Engineer: The target is an acid protease from Flavobacteriaceae, possibly a single domain of it, and the binder is an antibody Fv.

Target sequence: MSSLRSLLEDADFTRLSLKKTLTLHYKVLAKINGCTCWLIVDTGASTSCINLDEAENLKMQFSESEIKATGAGASDLQTQISEGNALKLGAWKRTNMSFIVMDLSHVNAGLAQAGEDPIIGILGADVLKQARAVIDYGRNCMYFKM

Starting binder: VH: QVQLQESGPGLVKPSETLSLTCTVSGFSDTNIGIHWVRQAPGKGLEWLGVIYYDGSSRYNTPFTSRLTISVDTSKNQFSLKLSSVTAADTAVYYCARSVSFALLHWGQGTLVTVSS VL: EIVLTQSPDFQSVTPKEKVTITCRASQSVSLLLHWYQQKPDQSPKLLIKHASKLVSGIPSRFSGSGSGTDFTLTINSLEAEDAATYYCQQSNSLPWTFGQGTKLEIK

Backbone model:
Amino acid sequence: MSSLRSLLEDADFTRLSLKKTLTLHYKVLAKINGCTCWLIVDTGASTSCINLDEAENLKMQFSESEIKATGAGASDLQTQISEGNALKLGAWKRTNMSFIVMDLSHVNAGLAQAGEDPIIGILGADVLKQARAVIDYGRNCMYFKM
Amino acid sequence: QVQLQESGPGLVKPSETLSLTCTVSGFSDTNIGIHWVRQAPGKGLEWLGVIYYDGSSRYNTPFTSRLTISVDTSKNQFSLKLSSVTAADTAVYYCARSVSFALLHWGQGTLVTVSS
Amino acid sequence: EIVLTQSPDFQSVTPKEKVTITCRASQSVSLLLHWYQQKPDQSPKLLIKHASKLVSGIPSRFSGSGSGTDFTLTINSLEAEDAATYYCQQSNSLPWTFGQGTKLEIK
Repeated sequence: MSSLRSLLEDADFTRLSLKKTLTLHYKVLAKINGCTCWLIVDTGASTSCINLDEAENLKMQFSESEIKATGAGASDLQTQISEGNALKLGAWKRTNMSFIVMDLSHVNAGLAQAGEDPIIGILGADVLKQARAVIDYGRNCMYFKM
Repeated sequence: QVQLQESGPGLVKPSETLSLTCTVSGFSDTNIGIHWVRQAPGKGLEWLGVIYYDGSSRYNTPFTSRLTISVDTSKNQFSLKLSSVTAADTAVYYCARSVSFALLHWGQGTLVTVSS
Repeated sequence: EIVLTQSPDFQSVTPKEKVTITCRASQSVSLLLHWYQQKPDQSPKLLIKHASKLVSGIPSRFSGSGSGTDFTLTINSLEAEDAATYYCQQSNSLPWTFGQGTKLEIK
């Protein structure tokens, strides 16, 4: 009897473990520019983004484009774009990846009052669509097309 | 409280190597950048380079052949070596810690005079 | 390399007056422009980060504005202790660069 895992791995998908946060979201381990970080998986976020406070540690550089963030609950926030990034999730690797970089200090102050960890970064629909992601909530994992 | 302290000889002879150490205390986060900035007497600030705790570094272009910045993670010490110095390298040398792309914490600076 | 040009180089000012210092970048630095104060024989002190964000512990009479290439530091009601040299600095692109400085003196 074929499992979902064996079917997807036979179709050239790689399996990524997910962990549940205190807010009942899921996060995935990634490397950005060789630097390890956890990204929140958010299918409701149209773009992947990084908190400005973390972007220097991830060795990000910025371009001149100004793009408003949407789907992260952050309408009209000042944003910047970082291009040319390396992104690795398990065996899945891509270069020249773009992230919206935004100052989430106001949001993180509110989360701290609720006893939650600060937001580090969000893996949004742009990457999930590119990777043809399949999320298996029941097994706490997702699959990316290699 | 984060604190940075520069140390090293105040007098260096021309053509020799200037060697400084920045000791950083009061933090537990290893995701930081330590920058070196200098200021010649009566002049403005000049960025020399940065090193991160993982040892990755970047140098200002004029210094790439003479400057080495390194880290000893066991001692939280960050070193600067500038070879083949001349009188033009006389300056106050600062180490500074970046947070979110801004230089938030600064050492007190140490004057290095290049003179025979 | 991004050149930052401050204006003025020097200003003699009366206490309680509003002081404006400008910084112009040779190309866009987005919001990654910061302001420092340096008093004689002291290290620089960060006042404003990310163009407009006041650093904790800095008096509210200091403010910053601008984006891209044109930035302004404002001291809304000058105090005697504000006599110092002020620098802008960009961290958008390597190498990081500073403006030439603006010296403020009290009349």

Where do they meet?

Analyst: At a helical stretch of the target carrying Leu52, Asp53, Glu56 and Asn57, the following loop with Lys59 and Phe62, and a segment from Gln78 to Gln80. Numbering is sequential along each chain, with binder residues marked heavy or light. All structures and binding effects here are computed, not measured.

Engineer: Take a mutant with heavy Ser56 to Gln, light Leu31 to Thr and light His50 to Met. What happens?

Analyst: Initially, heavy Ser56 grazes target Lys59, light Leu31 rests against target Gln78, and light His50 against target Leu52. Predicted affinity falls sharply, so the starting design remains the incumbent, our best so far. No reliable pose emerges, and no single swap can be blamed.

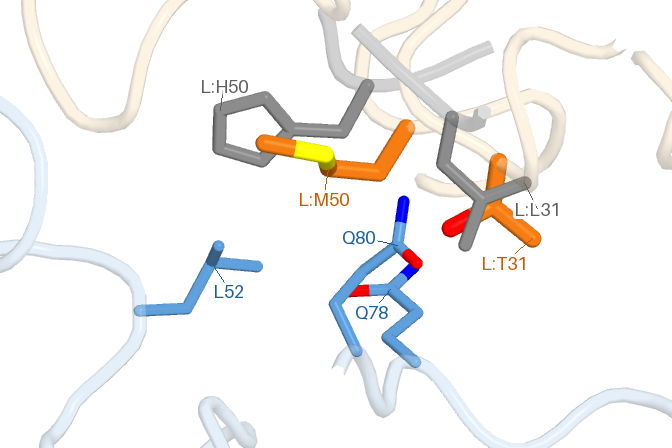
Light His50 to Met and Leu31 to Thr near target Leu52, Gln78 and Gln80, with old side chains gray, new ones orange and target residues blue. The close-ups each come from a single predicted structure, whose polar contacts are dashed; only those that persist from model to model count as bonds in the text.

Engineer: What about light His50 to Tyr alone?

Analyst: This replaces the ring lying against target Leu52. Predicted binding is much weaker. Tyrosine may be too large for the space, though there is no dependable structure to confirm that.

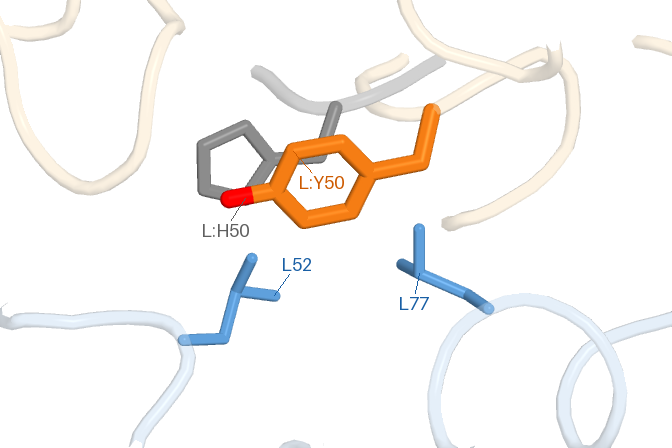
Light His50 to Tyr, with target Leu52 and Leu77.

Engineer: And heavy Ser100 to Tyr?

Analyst: That CDR-H3 serine hydrogen-bonds to target Asp53. The swap is predicted to be strongly deleterious. The pose is uncertain, but a bulky ring plausibly cannot fit where a small hydroxyl meets the carboxylate.

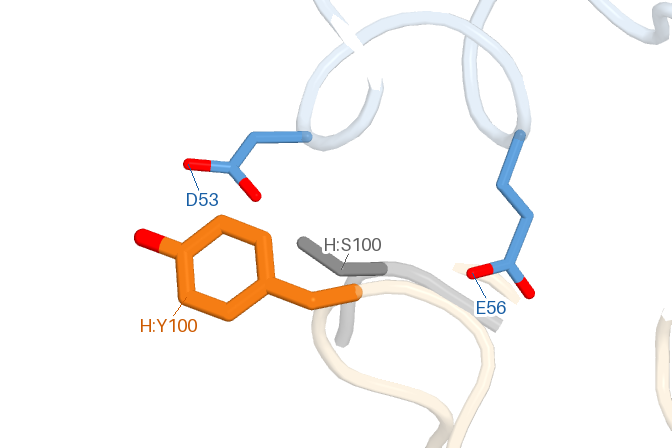
Heavy Ser100 to Tyr, with target Asp53 and Glu56.

Engineer: How does light Leu31 to Phe fare?

Analyst: The leucine, in CDR-L1, touches target Gln78. Predicted affinity rises greatly, and this mutant becomes the incumbent. Phenylalanine keeps that contact and reaches target Leu52, Thr79 and Gln80, so its broad ring probably covers surface that leucine leaves open. Elsewhere, heavy His35 gains a hydrogen bond to target Glu56 and light His50 a backbone hydrogen bond with target Gln78, while light Ser30 loses its bond to target Gln80.

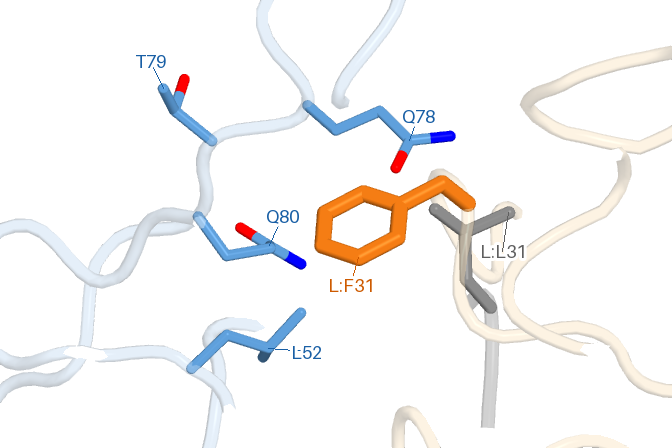
Light Leu31 to Phe, with target Leu52, Gln78, Thr79 and Gln80.

Engineer: With that carried forward, what does light Ser30 to Arg do?

Analyst: The serine still sits against target Gln80. Predicted affinity is lower with arginine. It keeps that contact and adds target Glu66, without a salt bridge, but the backbone bond between light His50 and target Gln78 disappears. A long side chain may unsettle the neighbouring fit.

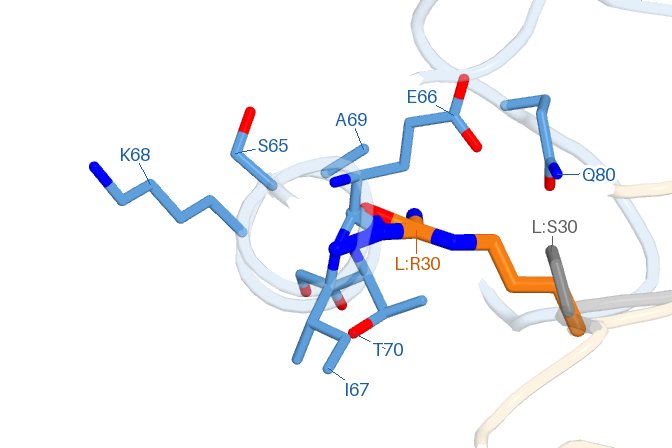
Light Ser30 to Arg, with target Ser65 through Thr70 and Gln80.

Engineer: Light Asn92 to Gly?

Analyst: In the incumbent, this CDR-L3 asparagine hydrogen-bonds to target Gln80. Predicted binding is weaker. Glycine only brushes target Phe62, Ser63 and Ile67, and light Ser30 also parts from target Gln80. Removing the amide likely costs a useful polar anchor.

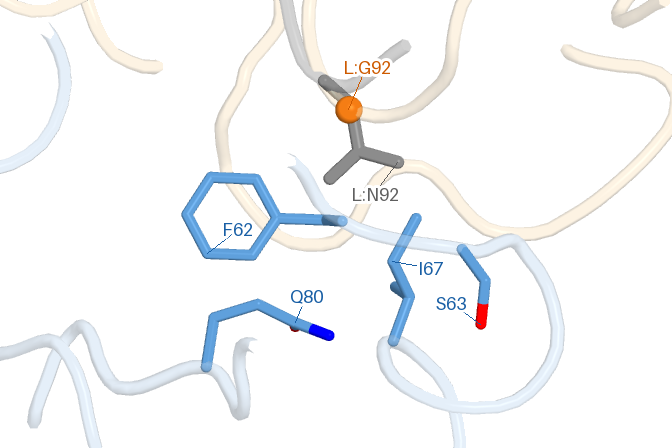
Light Asn92 to Gly, with target Phe62, Ser63, Ile67 and Gln80.

Engineer: Suppose heavy Tyr52 to Asn, heavy Ser100 to Arg and light Ser28 to Gly come together.

Analyst: Heavy Tyr52 touches and hydrogen-bonds to target Glu56, and heavy Ser100 does likewise with target Asp53. Light Ser28 has no consistent partner. Predicted affinity falls steeply, leaving no trustworthy pose. Arginine might seem suited to an acidic helix, yet it could crowd this spot, as suspected for tyrosine. The accompanying swaps leave that unproven.

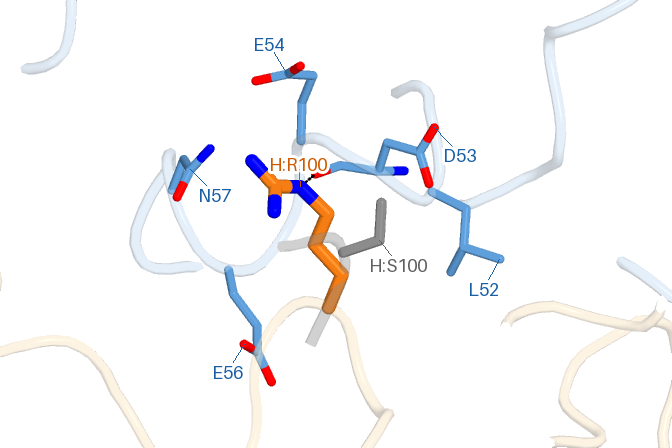
Heavy Ser100 to Arg, with target Leu52, Asp53, Glu54, Glu56 and Asn57.

Engineer: What of heavy Ser100 to Thr, light Ser28 to Ala and light Leu32 to Gln?

Analyst: Heavy Ser100 holds target Asp53, light Ser28 is unengaged, and light Leu32 leans on target Phe62. The combination is predicted to be deleterious. Threonine touches target Asp53 without the hydrogen bond, and heavy Tyr52 loses its bond to target Glu56. Alanine meets target Glu64, glutamine keeps target Phe62 and bonds to target Gln80, and light Ser30 bonds to target Glu66 and Gln80. Those gains may not repay the losses at the helix, though the swaps cannot be separated.

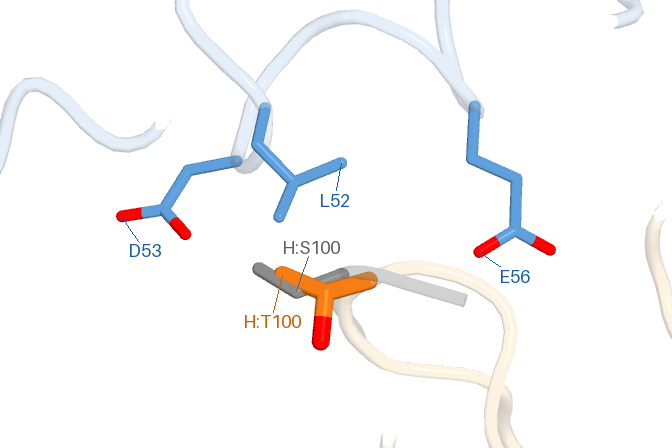
Heavy Ser100 to Thr, with target Leu52, Asp53 and Glu56.

Engineer: And heavy Tyr52 to Ile, heavy Asp54 to Pro and light Leu32 to Trp?

Analyst: The original residues supply, respectively, a hydrogen bond to target Glu56, a salt bridge to target Lys59 and nonpolar contact with target Phe62. Predicted binding is far weaker, and the binder cannot be placed with confidence. Lost polar partners, a loop distorted by proline or tryptophan's bulk could each contribute.

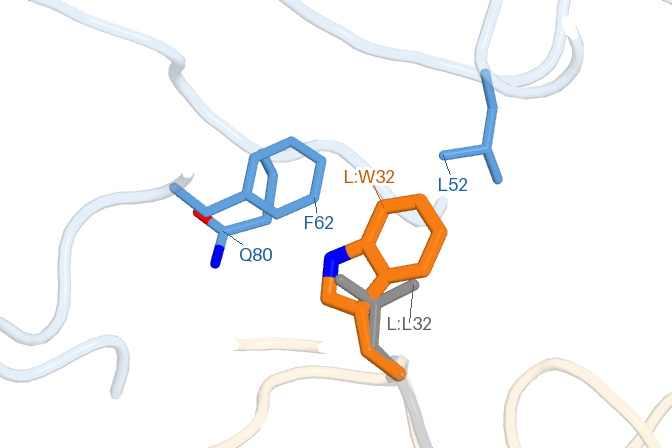
Light Leu32 to Trp laid onto the earlier design's pose, with target Leu52, Phe62 and Gln80.

Engineer: What does heavy Asp54 to Tyr do by itself?

Analyst: This is the CDR-H2 aspartate paired with target Lys59. Predicted affinity falls. Tyrosine finds no lasting contact, which suggests the negative charge is what makes this position useful.

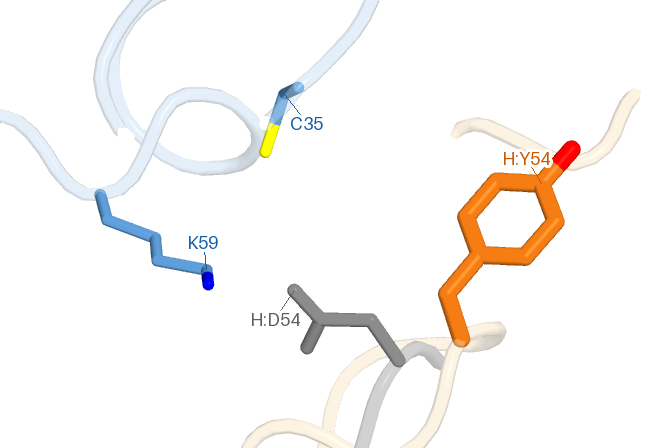
Heavy Asp54 to Tyr, with target Cys35 and Lys59.

Engineer: Consider His35 to Asn, Tyr53 to Arg and Ser56 to Asp, all heavy.

Analyst: Heavy His35 hydrogen-bonds to target Glu56, heavy Tyr53 has no regular partner, and heavy Ser56 lies against target Lys59. Predicted binding is stronger, and all three swaps pass into the new incumbent. Heavy Asp56 forms a salt bridge with the lysine, while the asparagine and arginine make no persistent contact. Heavy Asp54 also settles against that lysine, and heavy Asn31 bonds to the backbone of target Asn57, though light Trp96 eases off target Glu56. The added charge pair is a plausible cause, but no mutant isolates it.

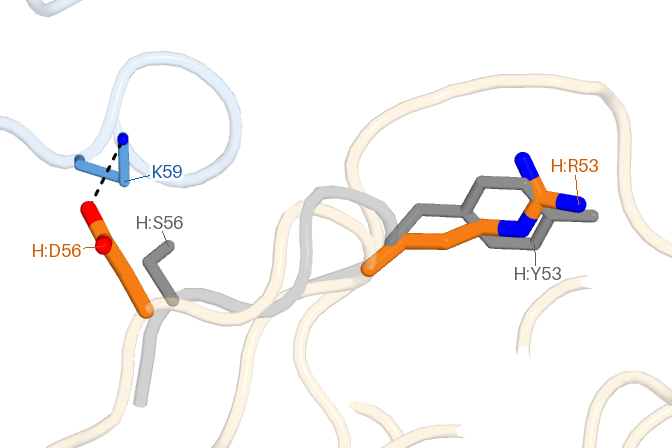
Heavy Ser56 to Asp and Tyr53 to Arg, with target Lys59.

Engineer: On that background, light His50 to Val?

Analyst: The CDR-L2 histidine contacts target Leu52 and shares a backbone hydrogen bond with target Gln78. Valine gives lower predicted affinity. It scarcely reaches either residue. Taken with tyrosine, this suggests a space matched to histidine's size and shape.

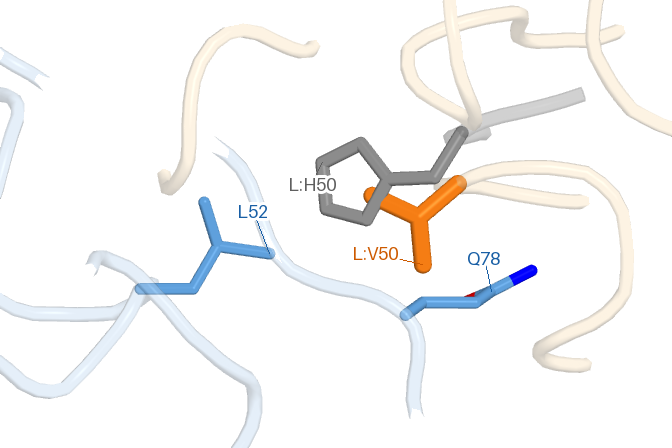
Light His50 to Val, with target Leu52 and Gln78.

Engineer: How does light Ser30 to Arg behave in this incumbent?

Analyst: The serine again adjoins target Gln80, and again the swap is predicted to be deleterious. Arginine retains that contact without adding any, while heavy Asp54 fits less closely against target Lys59. The extra length seems to buy nothing.

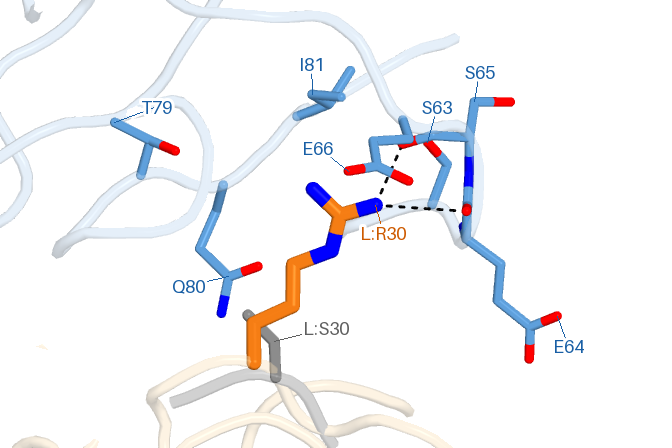
Light Ser30 to Arg, with target Ser63 through Glu66 and Thr79 through Ile81.

Engineer: What happens with light Trp96 to Lys?

Analyst: This CDR-L3 tryptophan now only skims target Glu56. The swap is predicted to be about neutral, and the incumbent stands. Lysine makes a salt bridge with the glutamate, but heavy Tyr52 loses both its contact and its hydrogen bond there, and heavy Asp54 sits less snugly against target Lys59. The gain and the losses may roughly cancel.

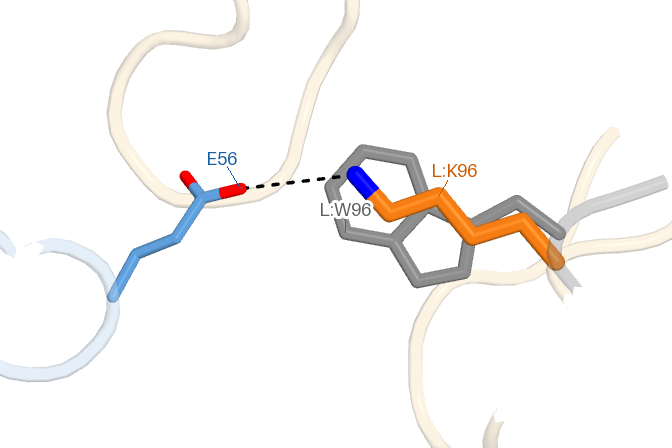
Light Trp96 to Lys, with target Glu56.

Engineer: And light Ser30 to Gln?

Analyst: The serine lies beside target Gln80. With glutamine, predicted affinity falls. It additionally touches target Ile67 and bonds to the backbone of target Ile81, and light Phe31 and Leu32 gain interactions with target Gln80. However, heavy Asn31 loses its bond to target Asn57, and heavy Asp54 its close fit to target Lys59. Local gains may come at the expense of contacts elsewhere.

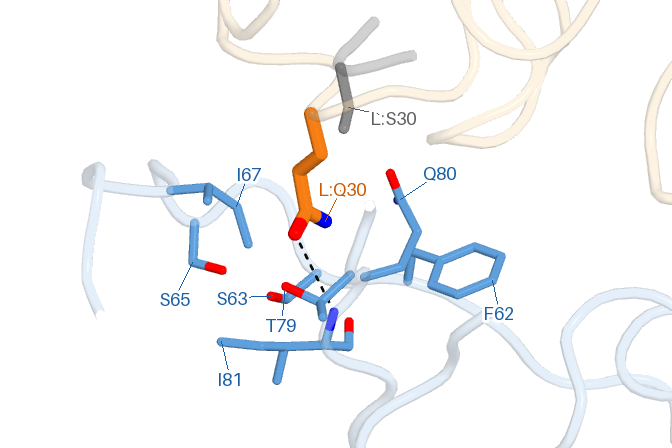
Light Ser30 to Gln, with target Phe62, Ser63, Ser65, Ile67 and Thr79 through Ile81.

Engineer: How about heavy Gly33 to Ile?

Analyst: The glycine, in CDR-H1, has no regular contact with the target. Predicted affinity is higher, and this mutant takes over as incumbent. Isoleucine rests on target Glu56, while heavy Tyr52 gives up its contact and hydrogen bond there and heavy Asn31 loses its bond to the backbone of target Asn57. The branched side chain probably fills a gap well enough to outweigh those losses.

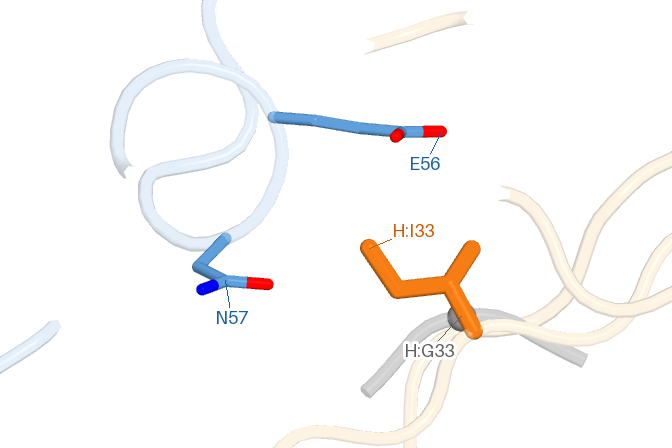
Heavy Gly33 to Ile, with target Glu56 and Asn57.

Engineer: Which design ranks highest overall?

Analyst: That one, with predicted binding far stronger than the starting design's. It carries light Leu31 to Phe and, on the heavy chain, Gly33 to Ile, His35 to Asn, Tyr53 to Arg and Ser56 to Asp. Its interface is modelled with confidence.

Final binder: VH: QVQLQESGPGLVKPSETLSLTCTVSGFSDTNIIINWVRQAPGKGLEWLGVIYRDGDSRYNTPFTSRLTISVDTSKNQFSLKLSSVTAADTAVYYCARSVSFALLHWGQGTLVTVSS VL: EIVLTQSPDFQSVTPKEKVTITCRASQSVSFLLHWYQQKPDQSPKLLIKHASKLVSGIPSRFSGSGSGTDFTLTINSLEAEDAATYYCQQSNSLPWTFGQGTKLEIK

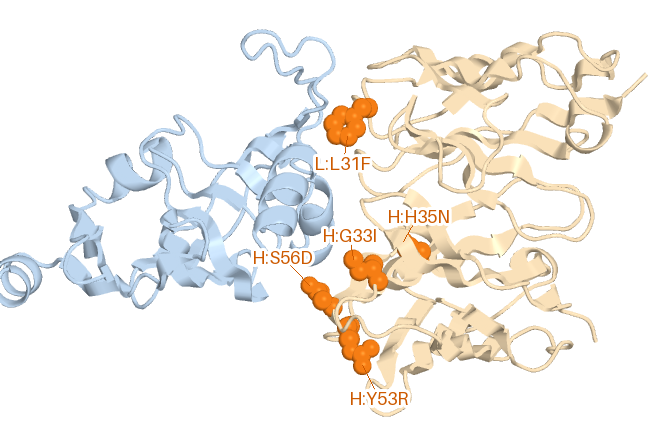
The whole final complex, with the target pale blue, the binder pale orange and side chains that differ from the start as orange spheres.

Engineer: So what does this target want from a binder?

Analyst: The predictions favor a nonpolar centre with polar partners around it. Heavy Phe101, never varied, spans target Leu52, Ala55, Glu56 and Phe62, with light Leu32 also on that phenylalanine. A broad aromatic ring at light 31 and histidine at light 50 cover target Leu52 and Gln78.

Along the acidic helix, they favor a small hydroxyl at heavy 100 for target Asp53 and a branched nonpolar side chain at heavy 33 against target Glu56, which also hydrogen-bonds to heavy Ser98. Target Lys59 suits a negative charge at heavy 54, and probably at heavy 56. Target Gln80 suits an amide at light 92 and a small residue at light 30, while light Lys53 pairs with target Asp103.

The predictions argue against bulk at heavy 100, long side chains at light 30, a larger ring or a short side chain at light 50, and removing the heavy 54 charge or the light 92 amide.